# Editing a minibinder against a MarR-type protein

The target was an HTH marR-type domain-containing protein from Actinomycetes.

Target sequence: MRRLESEMAILLRRIKCVVAERARAVHPELQPSGYLILAWLTDHGPARATSIVENLDIDKGAVSRLLTHLADLGLITRGPDPADGRATLLSASATAAQRVADATTGLRKRFDDKLGDWPDENLADFVDLLSQYNKALGTTPP

Starting binder sequence: SLERILDELDELADDVYRDEPRERRRFKRAVRDAREALRRSGGGSSRPIRRAVMALAAALAIAAARRGQPDAEYPLMRVVLM

All structures and outcomes here were computed rather than measured, so each effect on binding should be read as a prediction.

## Helix 3 and the hydrophobic surface

The first candidate carried I62→M, and its predicted engagement with the target remained steady. On binder helix 3, I62 had rested against target L115 and L123. Methionine kept those neighbors and also reached target F111, but this greasy patch seemed to accept either side chain. The starting design remained the template, the best design so far and the base for the next edit.

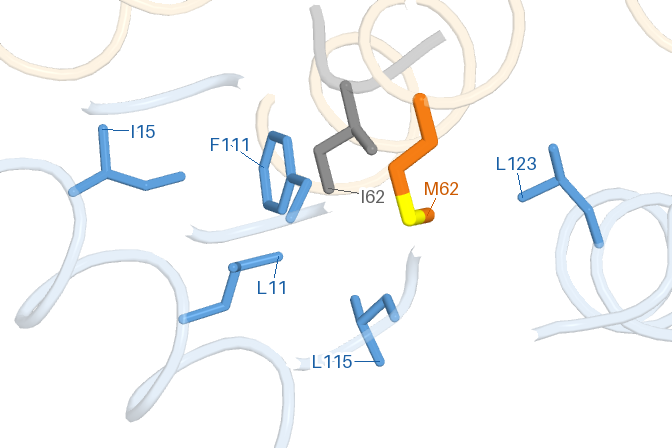
I62→M among target L11, I15, F111, L115 and L123, with the old side chain gray, the new one orange and target residues blue. Here and below, any dashes link polar atoms that lie close in one sampled model; the text follows the consensus of the predictions, so the two can differ.

For A52→S, the predicted outcome was a gain of affinity. Alanine had sat against target Y133. Serine preserved that contact and added a hydrogen bond to target N134. Its hydroxyl supplied a polar partner with very little extra bulk, which probably explained the gain. This candidate became the template.

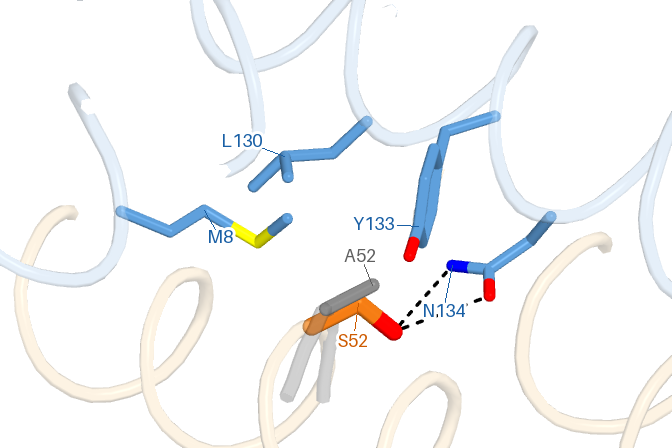
A52→S beside target M8, L130, Y133 and N134.

M54→R was worth a look because it did not move predicted binding. Methionine and arginine both lay against target L12, presumably because the hydrocarbon stem of arginine could cover a leucine while its charged tip stayed in water. The template kept M54.

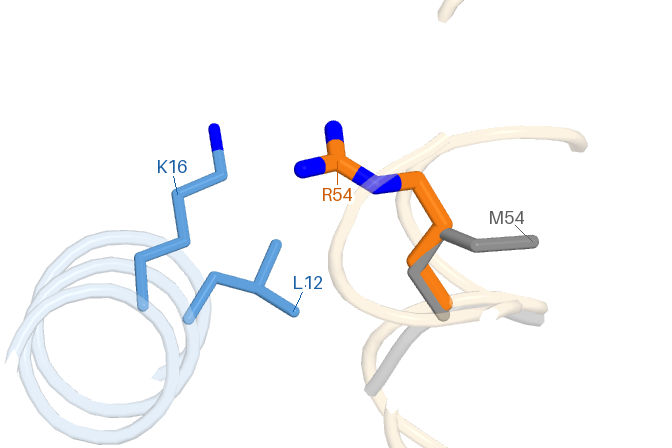
M54→R near target L12 and K16.

## The flanking helices and the surface around target L12

With E23→L, engagement with the target likely stayed level. On binder helix 2, E23 had only grazed target A124, whereas leucine settled against target D120. An acidic partner offered little hydrophobic surface to bury, which may explain why the new contact brought no benefit. The edit was not kept.

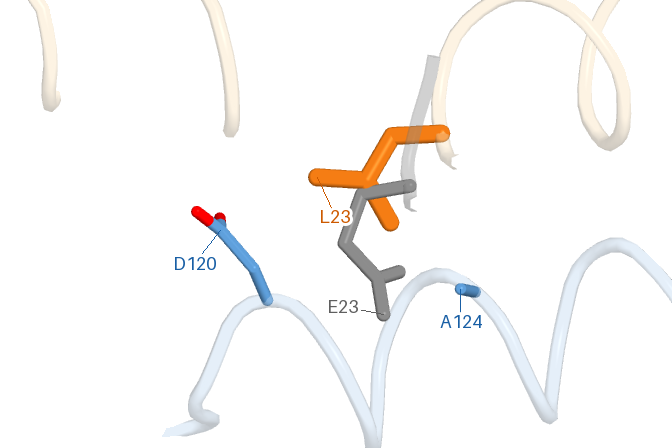
E23→L near target D120 and A124.

For E73→F, the prediction was essentially no change in affinity. In the template, E73 on binder helix 4 formed a salt bridge with target R22. Phenylalanine gave that up and nestled against target L107 and F111. The hydrophobic packing may have roughly repaid the lost charge pair, and the template stayed as it was.

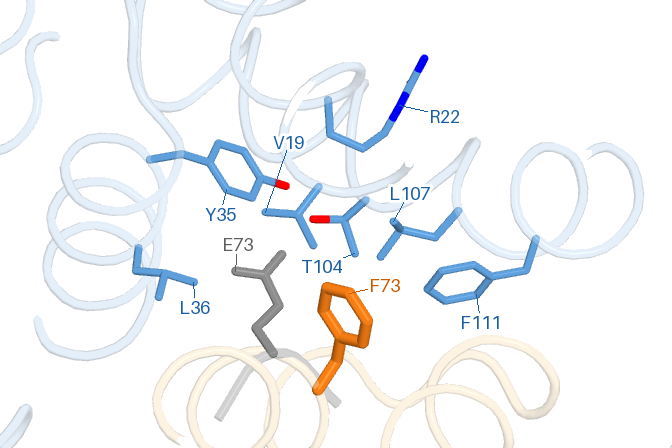
E73→F with surrounding target residues, including R22, L107 and F111.

The pair R50→Y and M54→V deserved a look because it improved predicted binding. R50 had made no lasting contact, but tyrosine leaned on target L12, which valine also touched, as M54 had. Nearby, binder R51 gained contact with target A9. An aromatic ring beside a compact valine plausibly covered the leucine better, although neither edit was tested alone. Both joined S52 in the new template.

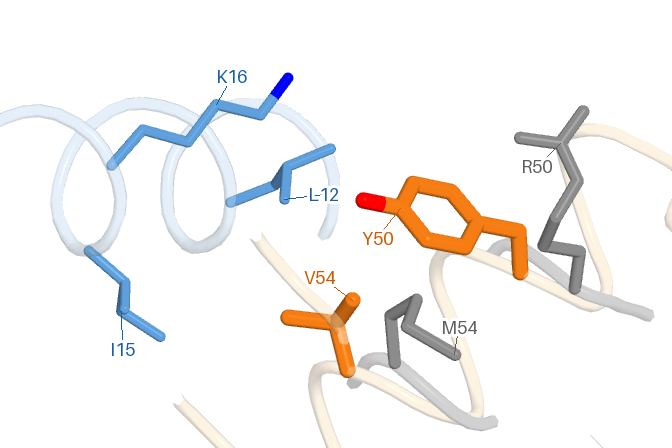
R50→Y and M54→V beside target L12, I15 and K16.

## The acidic edges

The E23→F candidate's hold on the target likely remained steady. Where glutamate had brushed target A124, the ring spread across target D120, E121 and A124. Elsewhere, binder E73 lost its salt bridge to target R22. As with leucine, adding a hydrophobic group to this acidic edge seemed to earn little, and the edit was set aside.

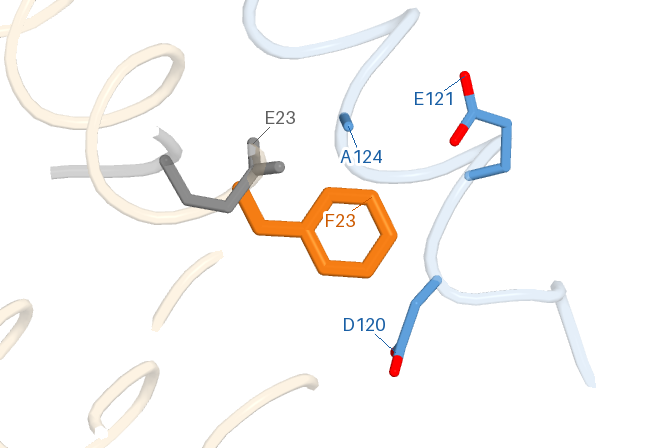
E23→F against target D120, E121 and A124.

For R4→K combined with E23→F, the predicted affinity was about the same as the template's. On binder helix 1, lysine preserved the hydrogen bond from R4 to the backbone of target E54 but lost the packing and salt bridge with target D57. F23 again covered target D120, E121 and A124. Since E23→F alone had been neutral, that salt bridge appeared dispensable. Neither edit was carried forward.

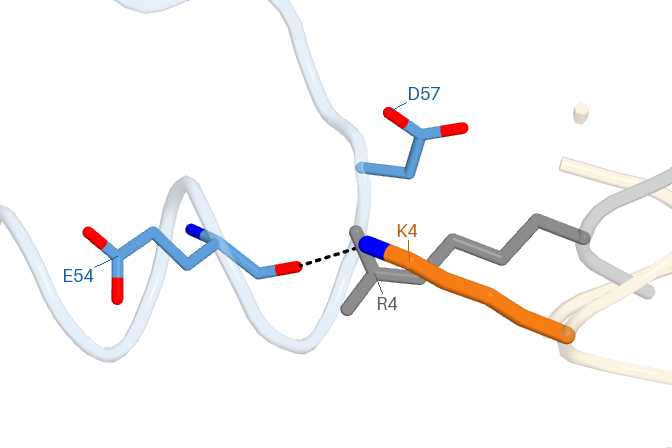
R4→K near target E54 and D57.

## The central helices and their margins

R29→M with V80→R merited attention because the pair severely impaired predicted binding. In the template, binder R29 formed a salt bridge with target D128, and binder V80 sat against target L12 and I15. The candidate could not be placed reliably on the target, so its new contacts were unknown. Forcing a long, charged arginine into the hydrophobic site of V80 was a plausible cause, but the edits were not separated. Both were dropped.

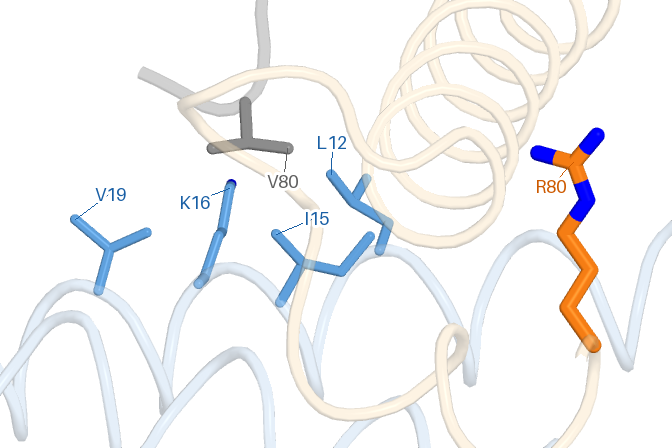
V80→R near target L12, I15, K16 and V19, with the candidate laid onto the template's pose.

With V54→L and A58→M, engagement with the target likely faded sharply. Leucine touched target L12, as valine had. A58 had only skimmed target L11 and I15, whereas methionine pressed against target L11 and L115. Binder Y74 also lost contact with target L36. Because position 54 had already accommodated long side chains, crowding at 58 seemed the likelier explanation, though it remained unproven. The template was retained.

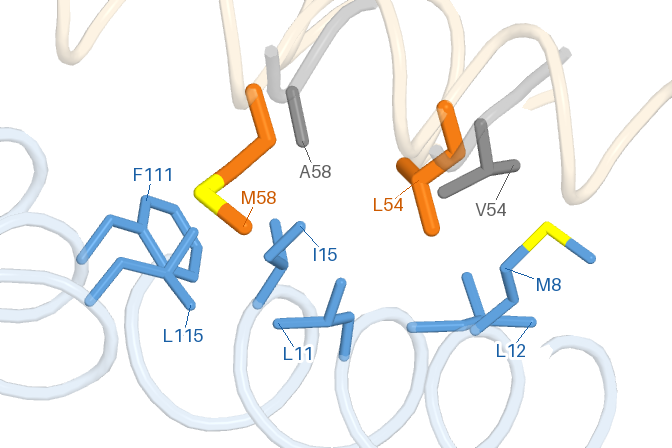
V54→L and A58→M among target M8, L11, L12, I15, F111 and L115.

For E3→R, the computed outcome was no real change in affinity. Neither side chain at this helix 1 position made a stable contact with the target, so the charge reversal probably had little to act on. The template kept E3.

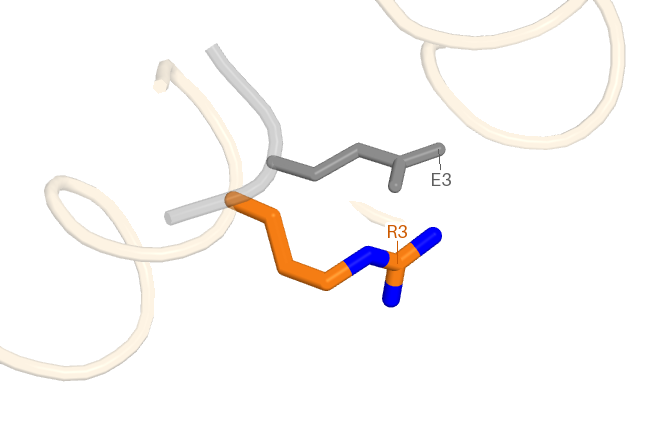
E3→R, with no target residue close enough to be drawn.

S52→H was instructive because it greatly weakened predicted binding. Like serine, histidine touched target Y133 and hydrogen-bonded to target N134, and it also reached target M8 and L130. Binder P48, however, lost its contact with target Y133. The ring may have been too large for a site that suited alanine and, better still, serine, so preserving the hydrogen bond was not enough. S52 stayed.

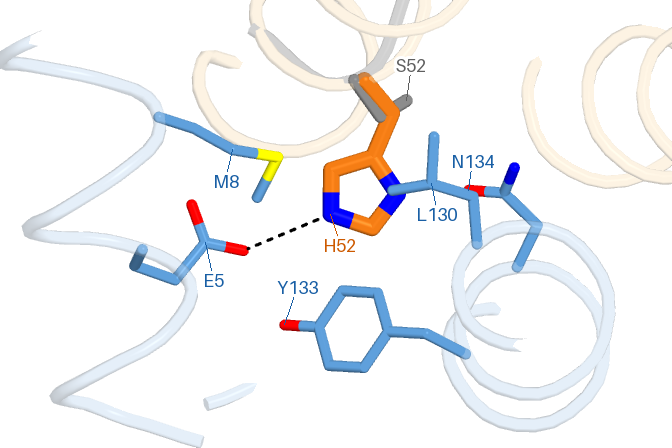
S52→H among target E5, M8, L130, Y133 and N134.

The candidate with A30→Y and L81→Q likely lost much of its grip on the target. A30 had rested on target S131. Tyrosine stretched over target V127, L130, S131 and N134, hydrogen-bonding to the last, but its helix 2 neighbors lost contacts: R26 its salt bridge to target D125, and F27 and D33 their packing on target V127 and S131, respectively. On helix 4, L81 had touched target P32 and L36, and glutamine held only P32. A bulky wedge under helix 2, lost hydrophobic packing at 81, or both could have been responsible. Neither edit was kept.

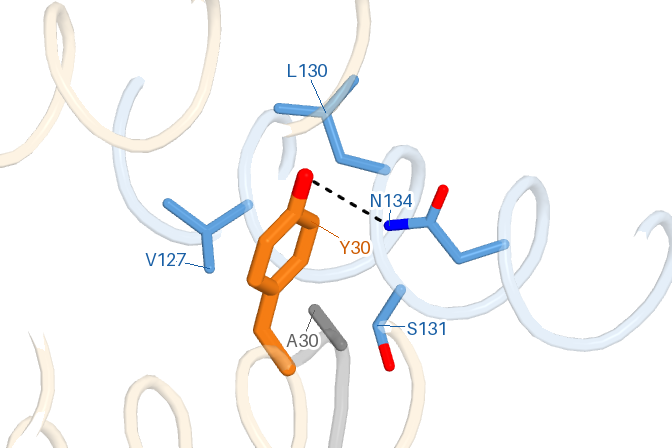
A30→Y beside target V127, L130, S131 and N134.

For R29→K, the predicted outcome was unchanged affinity. Lysine traded the salt bridge with target D128 for a hydrogen bond to target S131, and came near the like charge of target K135. The bridge therefore looked replaceable, which cast further suspicion on V80→R in the earlier pair. The template kept R29.

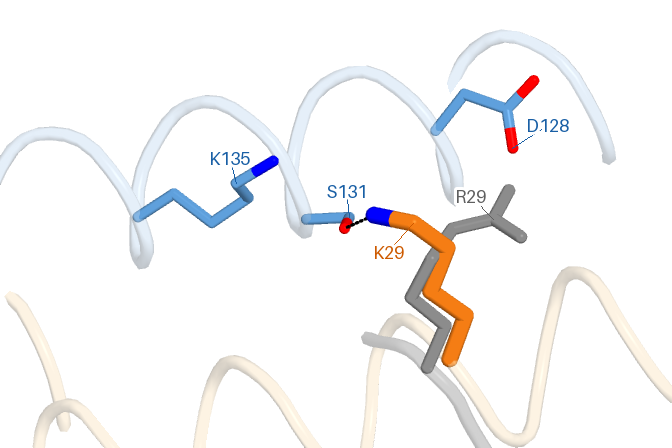
R29→K near target D128, S131 and K135.

## Along the target's N-terminal helix

L76→I was worth examining because it impaired predicted binding. On binder helix 4, leucine had spanned target I15 and F111, while isoleucine reached only I15. The two side chains were equal in size, but branching closer to the backbone probably left isoleucine the wrong shape to meet the aromatic ring. L76 was retained.

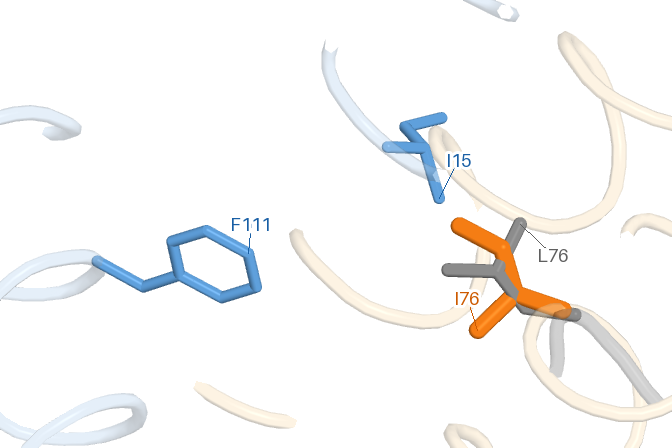
L76→I beside target I15 and F111.

With P48→F and R51→Y, engagement with the target likely weakened. P48 had lain against target Y133 and L137, and phenylalanine added target M1 and E5. R51 had touched target A9, while tyrosine covered target E5, M8, A9 and L12. These broader contacts did not explain the loss. Added bulk or the removal of a proline near the start of helix 3 may have mattered, and both edits were discarded.

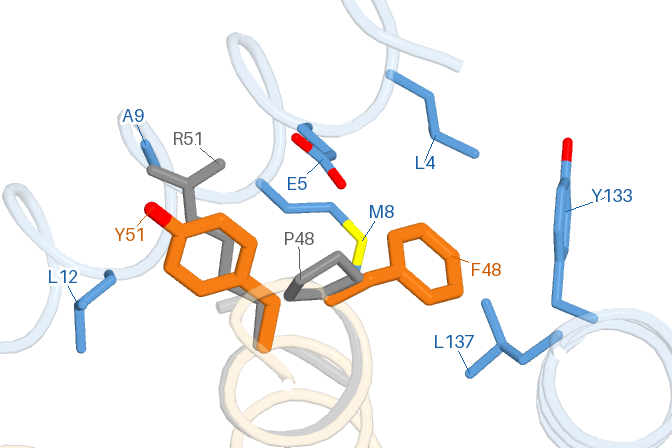
P48→F and R51→Y among target residues including E5, M8, A9, L12, Y133 and L137.

For R51→Y with A55→Q, the predicted outcome was a loss of affinity. Tyrosine again extended beyond target A9 to M8 and L12. A55 had been tucked against target M8, F126 and L130. Glutamine kept those contacts, reached target L11 and hydrogen-bonded to the backbone of target M8. Burying a larger, polar group there may have cost more than the bond returned. However, R51→Y appeared in both weakened candidates and could equally have been the cause. The template was unchanged.

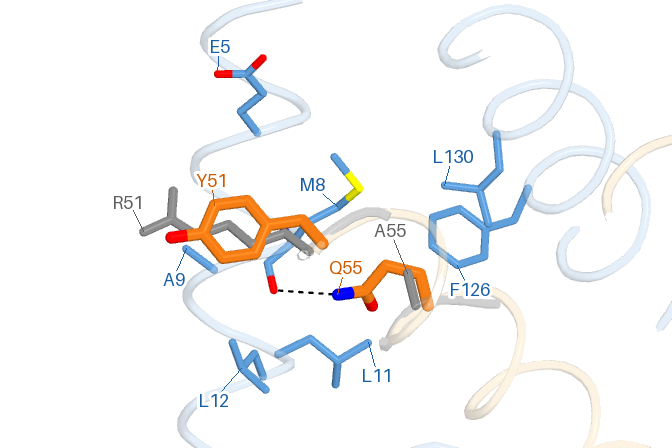
R51→Y and A55→Q among target residues including M8, A9, L11, L12, F126 and L130.

## The whole interface

The best design carried A52→S, R50→Y and M54→V, and was predicted to bind far better than the starting design.

Its sequence was: SLERILDELDELADDVYRDEPRERRRFKRAVRDAREALRRSGGGSSRPIYRSVVALAAALAIAAARRGQPDAEYPLMRVVLM

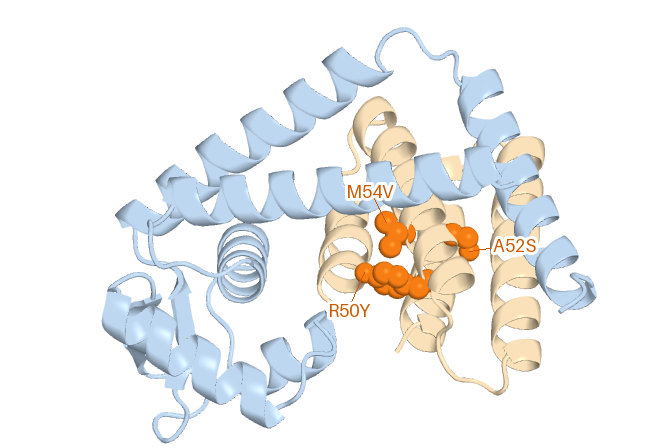
The final complex, with the target pale blue, the binder pale orange and side chains that differ from the start as orange spheres.

In the modeled complex, binder helix 3 carried the hydrophobic center, with A55, L56, A59 and I62 against target M8, L115, L123, F126 and L130. The predictions favored a small hydrogen-bonding side chain at binder position 52, facing target N134, and the combination of tyrosine at 50 and valine at 54 over target L12. Binder position 62 accepted either isoleucine or methionine.

On binder helix 4, they favored leucine over isoleucine at 76, where it spanned target I15 and F111. Less certainly, because the evidence came from paired edits, they favored keeping binder V80 and L81 hydrophobic, keeping A30, A55 and A58 small, and leaving P48 and R51 in place. Binder positions 3, 4, 23, 29 and 73 tolerated substitution without benefit.

The changes to avoid, on these predictions, were added bulk where the helices already lay close and charged or large polar groups against the target's hydrophobic patches. Several candidates touched more of the target at the edited site yet fared worse, so the predictions favored side chains that fitted the available space and left neighboring contacts intact.